Editing a minibinder against a hemerythrin-like protein

The target is a hemerythrin-like domain-containing protein from Planctomycetota.

Target sequence: MNDVPPLFTRVDISAGSAGPPARSSPAGDLSETNRLLQEMVAQQRRSCDLLTELLAQVSLQQRQRAAELKTWKEANPELATSCRRAAESLSKVHTEFLASIAQEAAENADDFTDSEYALGEFIDRYGPRLAHFNGVLQLFAQLGAPLPPSEASAEG

Starting binder: GSLSRRRRRRRARRLDAKLELFERFSRRLIRLIRRYIDRNGPGSPPTLETGRTIFIIALVAFALVIEASDDEDELDDFFERHMRQIRRLLKR

Every structure and every effect on binding described here comes from computation, not measurement.

Trial 1 edits the starting binder, our first reference, with leucine in place of Arg11 and proline in place of Arg27. Predicted affinity decreases sharply. Both sit in the binder's first helix, where Arg11 forms a salt bridge with the target's Glu96 and Arg27 only grazes its His132. Leucine cannot pair with a charge and proline tends to break helices, so either could be responsible. The variant has no reliable modelled pose, and the reference stands.

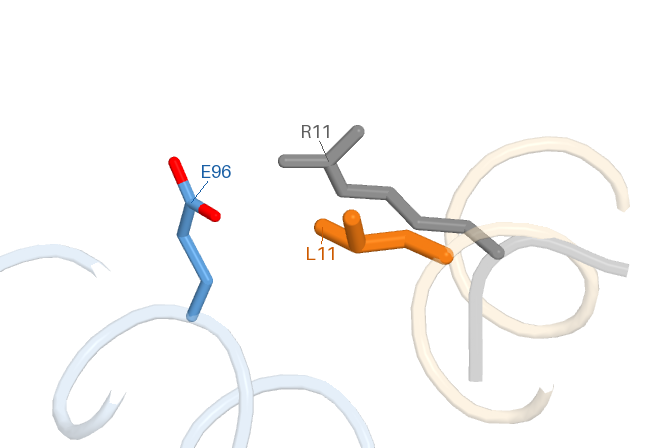
Leucine in place of Arg11 beside the target's Glu96, with the old side chain gray, the new one orange and target residues blue. Throughout, dashed lines are the polar contacts of just the one model drawn; the description keeps to bonds found in a majority of the models.

Trial 2 puts glutamate in place of Leu59 and alanine in place of Val60, in the second helix. The calculation strongly disfavors the pair. Leu59 lies against the target's Val136 and Phe140, and Val60 against its Ser82, Cys83, Ala86 and Phe140. No dependable pose emerges, but burying a charge on this oily surface would plausibly be costly. Neither edit is kept.

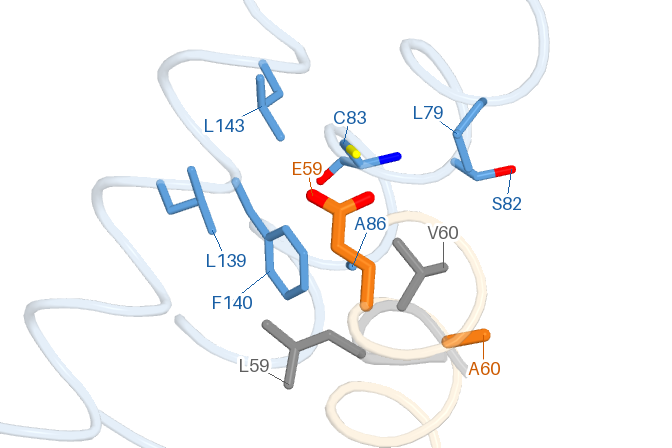
Glutamate at 59 and alanine at 60, laid onto the reference pose near the target's Cys83, Ala86 and Phe140.

Trial 3 tries lysine in place of Ile56 and valine in place of Ile57. This is a much poorer predicted binder, and it is set aside. Ile56 nestles among the target's Trp72, Leu79 and Leu143, while Ile57 touches Leu79. With no trustworthy pose to inspect, lysine is the likelier suspect, since it brings a charge into a hydrophobic cluster whereas valine only trims a carbon.

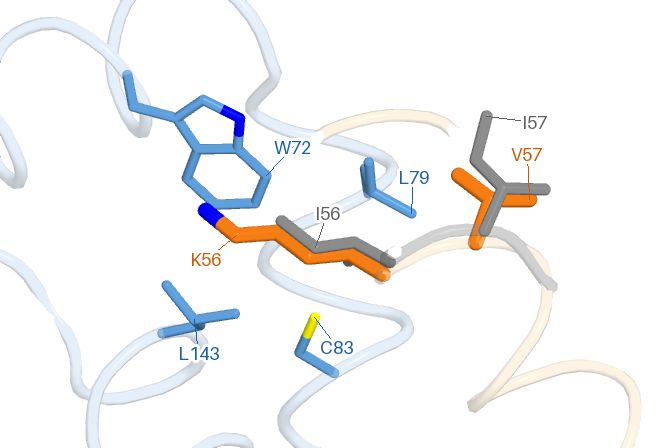
Lysine at 56 and valine at 57, overlaid on the reference pose with the target's Trp72, Leu79 and Leu143.

Trial 4 brings leucine in place of Ile66 and glycine in place of Glu67. Predicted affinity increases, making this the reference. Ile66 only brushed the target's Leu90, whereas leucine reaches its Phe133. Glycine gives up the glutamate's hydrogen bond to the target's Ser89 and salt bridge with Lys92, staying only loosely in touch with Ser89 and Val93. The binder's Phe22 also loses contact with Leu90. The new hydrophobic contact may outweigh these losses, or glycine may let the helix settle closer; the trial cannot separate the two.

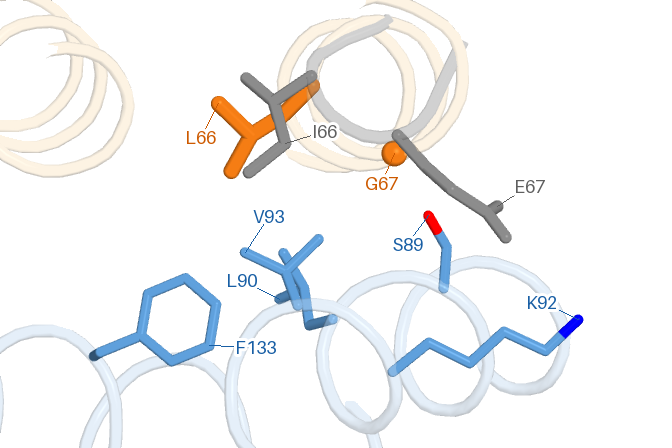
Leucine at 66 and glycine at 67, with the target's Ser89, Leu90, Lys92, Val93 and Phe133.

Trial 5 combines arginine in place of Ala12, tryptophan in place of Asp16 and glutamate in place of Gln85. The calculation favors the set, and all three carry forward. Arg12 keeps alanine's contact with the target's Ser100 and extends to a salt bridge with Glu104. Asp16 touched the target's Tyr126 and paired with Arg129; tryptophan trades that charge pair for a broad contact with Phe97, Arg125, Tyr126 and Arg129. The binder's Ser26 also regains a hydrogen bond to the target's His132. Position 85, in the third helix, has no consistent contact before or after, so the gain probably comes from 12, 16 or both.

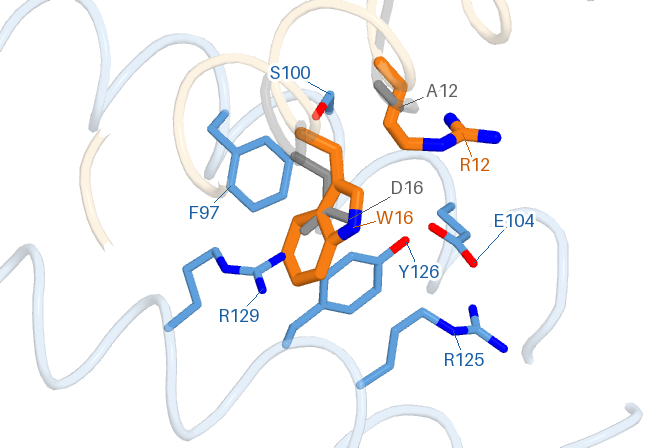
Arginine at 12 and tryptophan at 16, facing the target's Phe97, Ser100, Glu104, Tyr126 and Arg129.

Trial 6 uses methionine in place of Lys18 and isoleucine in place of Val60. Predicted affinity is far lower, so the reference stays. Lys18 only skims the target's Val93, while Val60 is already hemmed in by its Ser82, Cys83, Ala86 and Phe140. Isoleucine may be too large for that space, though without a credible pose the loss of lysine's charge cannot be excluded.

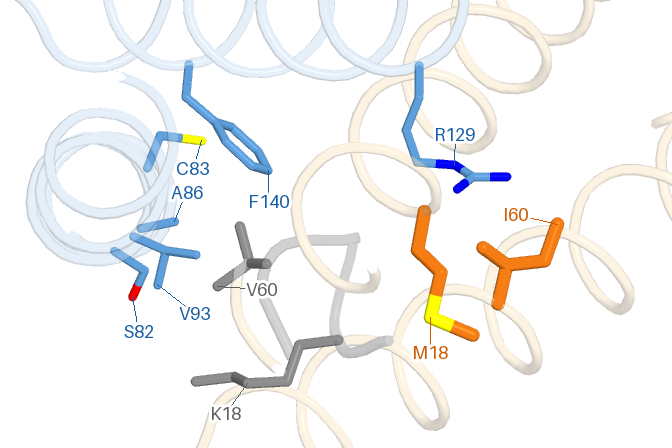
Methionine at 18 and isoleucine at 60, placed on the reference pose near the target's Ser82, Ala86, Val93 and Phe140.

Trial 7 has leucine in place of Phe22, alanine in place of Val60 and isoleucine in place of Leu64. The result is a better predicted binder and the new reference. Leu22 retains the ring's contacts with the target's Phe133 and Val136 and adds Leu90. Ala60 keeps only Phe140, while Ile64 meets the target's Ala86 as well as Arg85. Elsewhere, the binder's Arg12, Lys18 and Leu19 gain contact with the target's Phe97, Val93 and Leu130, respectively. Smaller side chains may allow a snugger fit overall. Alanine at 60 is tolerated here, which points to glutamate at 59 as the trouble in trial 2.

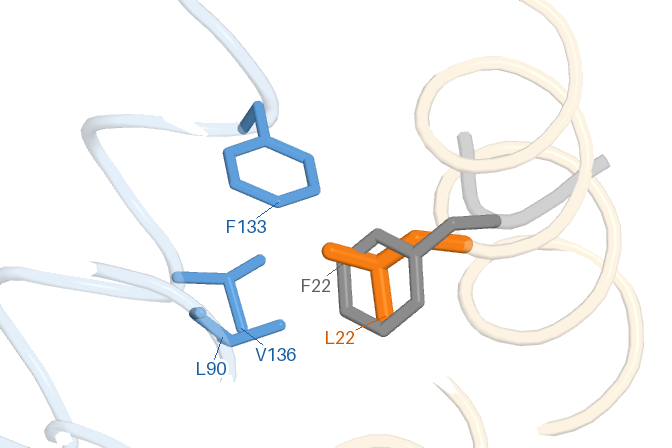
Leucine in place of Phe22, beside the target's Leu90, Phe133 and Val136.

Trial 8 introduces tyrosine in place of Trp16 and histidine in place of Leu66. Predicted affinity decreases steeply, and both are dropped. Trp16 rests on the target's Phe97, Tyr126 and Arg129, and Leu66 now sits lightly against its Ser89, Leu90 and Phe133. The variant cannot be placed with confidence. Since earlier references managed with aspartate at 16, a polar histidine beside hydrophobic residues seems the likelier problem.

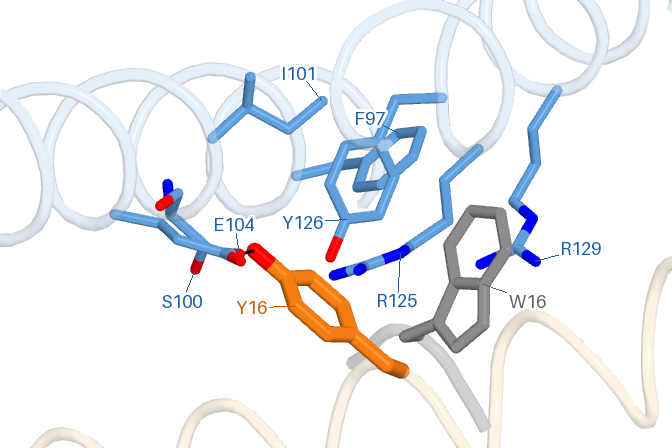
Tyrosine in place of Trp16, with the target's Phe97, Tyr126 and Arg129.

Trial 9 tests phenylalanine in place of Leu15, glutamate in place of Trp16 and lysine in place of Ile56. The trio is heavily disfavored by the calculation and is not kept. Leu15 contacts the target's Glu96 and Phe97, where a ring might crowd, and glutamate removes Trp16's aromatic surface. Lysine again charges a position facing the target's Leu79 and Leu143. No reliable pose apportions the blame, but the echo of trial 3 casts further suspicion on lysine at 56.

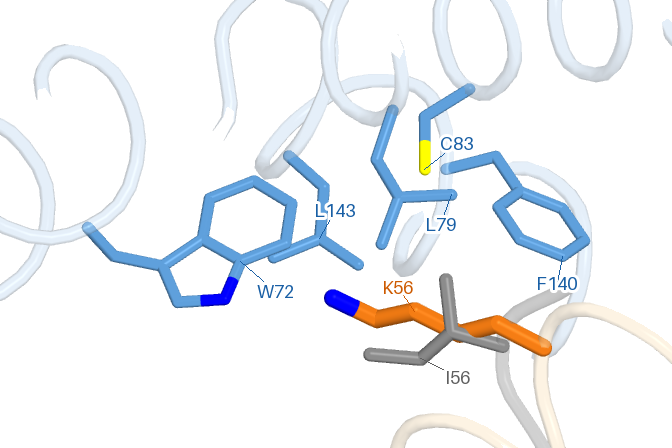
Lysine in place of Ile56, overlaid on the reference pose with the target's Trp72, Leu79 and Leu143.

Trial 10 places methionine at Lys18 and tryptophan in place of Leu19. Predicted affinity is much lower, leaving the reference unchanged. Lys18 leans on the target's Val93, and Leu19 fits among its Phe97, Arg129, Leu130 and Phe133. Tryptophan could overfill that pocket, although the pose is too uncertain to show it. Methionine at 18 was also part of trial 6, so it may contribute to both losses.

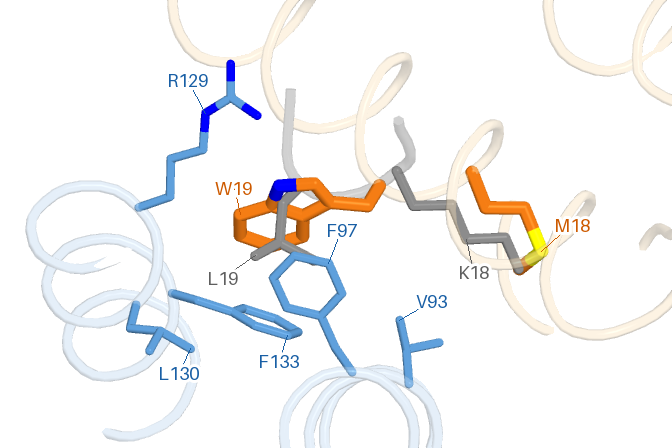
Methionine at 18 and tryptophan at 19, with the target's Val93, Phe97, Arg129, Leu130 and Phe133.

Trial 11 pairs tyrosine in place of Lys18 with alanine in place of Leu59. The variant is a far poorer predicted binder and is discarded, with no convincing pose. Alanine is probably too short to cover the target's Val136 and Phe140 as leucine does. Tyrosine, meanwhile, swaps a flexible, charged chain beside the target's Val93 for a rigid ring, and either change could matter.

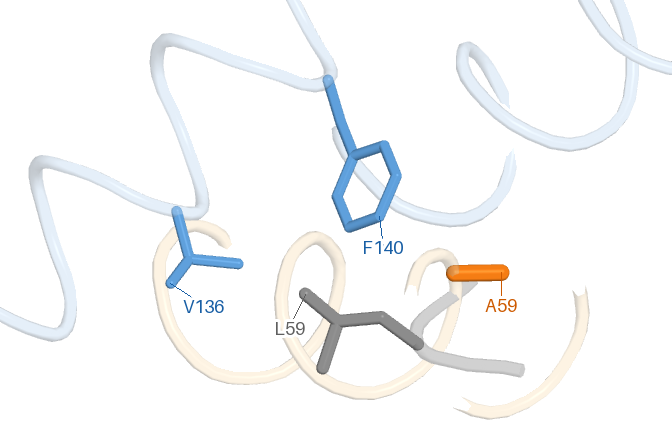
Alanine in place of Leu59, laid onto the reference pose beside the target's Val136 and Phe140.

Trial 12 puts aspartate in place of Trp16 and lysine in place of Ile57. Predicted affinity is about the same, and the reference holds. Aspartate loses the ring's contacts with the target's Phe97 and Tyr126 but restores the salt bridge with Arg129. Lysine still touches the target's Leu79, and the binder's Ile64 gains a backbone hydrogen bond to the target's Ser89. Position 16 thus seems able to work through either charge pairing or packing, and 57 accepts a charge, perhaps because it lies at the rim.

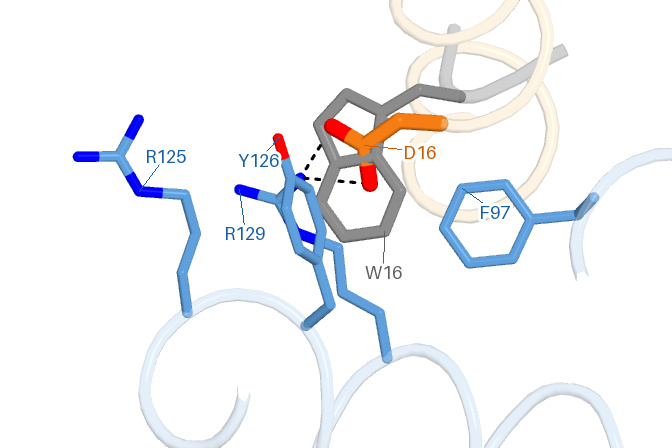
Aspartate in place of Trp16, near the target's Phe97, Arg125, Tyr126 and Arg129.

Trial 13 makes two edits, leucine in place of Glu20 and valine in place of Ile64. The calculation disfavors them by a wide margin, and neither stays. Glu20 lies against the target's Arg129, where its negative charge may help, and Ile64 against Arg85 and Ala86, which valine might reach less well. There is no dependable pose, and the contacts do not fully explain so large a drop.

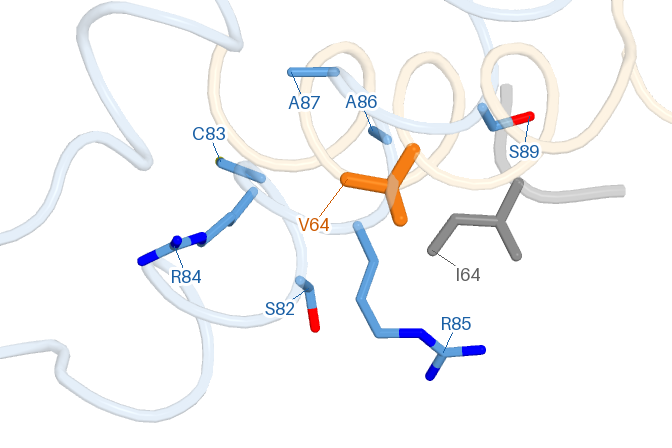
Valine in place of Ile64, set on the reference pose near the target's Arg85, Ala86 and Ser89.

Trial 14 brings tryptophan in place of Arg12, arginine in place of Glu20 and tryptophan in place of Leu59. Predicted affinity decreases greatly, and the reference is retained. Arg12 touches the target's Phe97 and Ser100 and forms a salt bridge with Glu104, which tryptophan cannot do. Arginine at 20 would face a like charge in the target's Arg129, and tryptophan at 59 may crowd its Val136 and Phe140. Lacking a credible pose, each remains a possible cause.

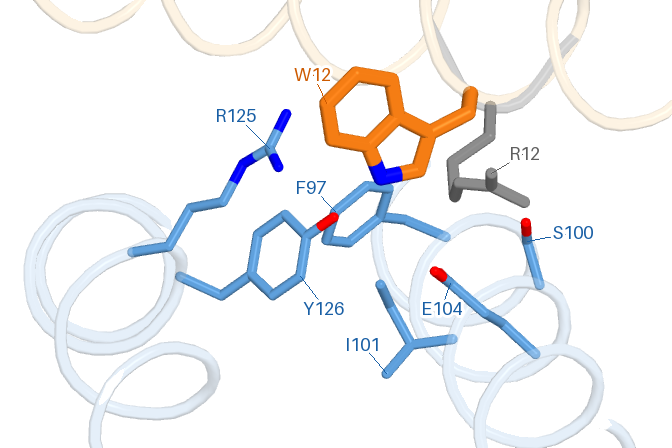
Tryptophan in place of Arg12, overlaid on the reference pose with the target's Phe97, Ser100 and Glu104.

Trial 15 tries asparagine in place of Thr53 and alanine in place of Ile57. Predicted affinity is higher, and both edits are kept. Thr53 had no lasting contact, whereas asparagine hydrogen-bonds to the target's Trp72 and rests against Leu79. Alanine at 57 largely withdraws from Leu79. The new hydrogen bond is a plausible source of the gain, though the shorter neighbor may also make room for it.

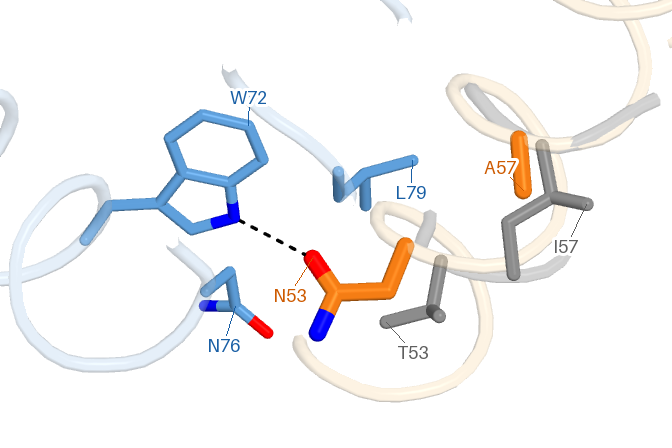
Asparagine at 53 and alanine at 57, with the target's Trp72, Asn76 and Leu79.

That design is the best overall, carrying the edits from trials 4, 5, 7 and 15. Its interface is confidently modelled, and its predicted affinity is far higher than that of the starting binder.

Final binder: GSLSRRRRRRRRRRLWAKLELLERFSRRLIRLIRRYIDRNGPGSPPTLETGRNIFIAALAAFAIVLGASDDEDELDDFFERHMREIRRLLKR

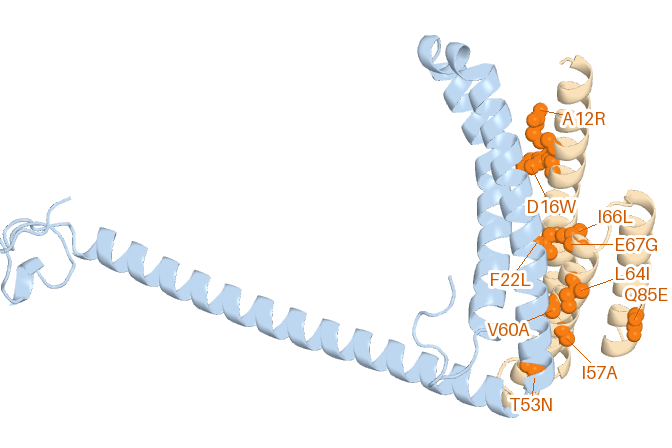
The final complex, with the target pale blue, the binder pale orange and side chains that differ from the start shown as orange spheres.

For this target, the predictions favor two helices presenting medium-sized hydrophobic side chains. On the first, the binder's Leu15, Leu19 and Leu22 cover the target's Phe97, Leu130, Phe133 and Leu90. On the second, Ile56 and Leu59 cover its Trp72, Leu79, Leu143, Val136 and Phe140, with Ile64 against Arg85 and Ala86. Small residues suit binder positions 60, 63 and 67, the last two forming backbone hydrogen bonds with the target's Ser89.

Around this core, the predictions favor complementary polar groups: binder arginines at 8, 11 and 12 for the target's Glu107, Glu96 and Glu104, glutamates at 20 and 23 near its Arg129, and asparagine at 53 for its Trp72. Position 16 takes tryptophan or aspartate, and 57 is permissive. Because edits came in groups, the cautions are inferences: avoid charge at 56 or 59, a much larger or smaller side chain at 59, extra bulk at 15, 19 or 60, histidine at 66, proline within the first helix, and replacing Lys18 or Glu20.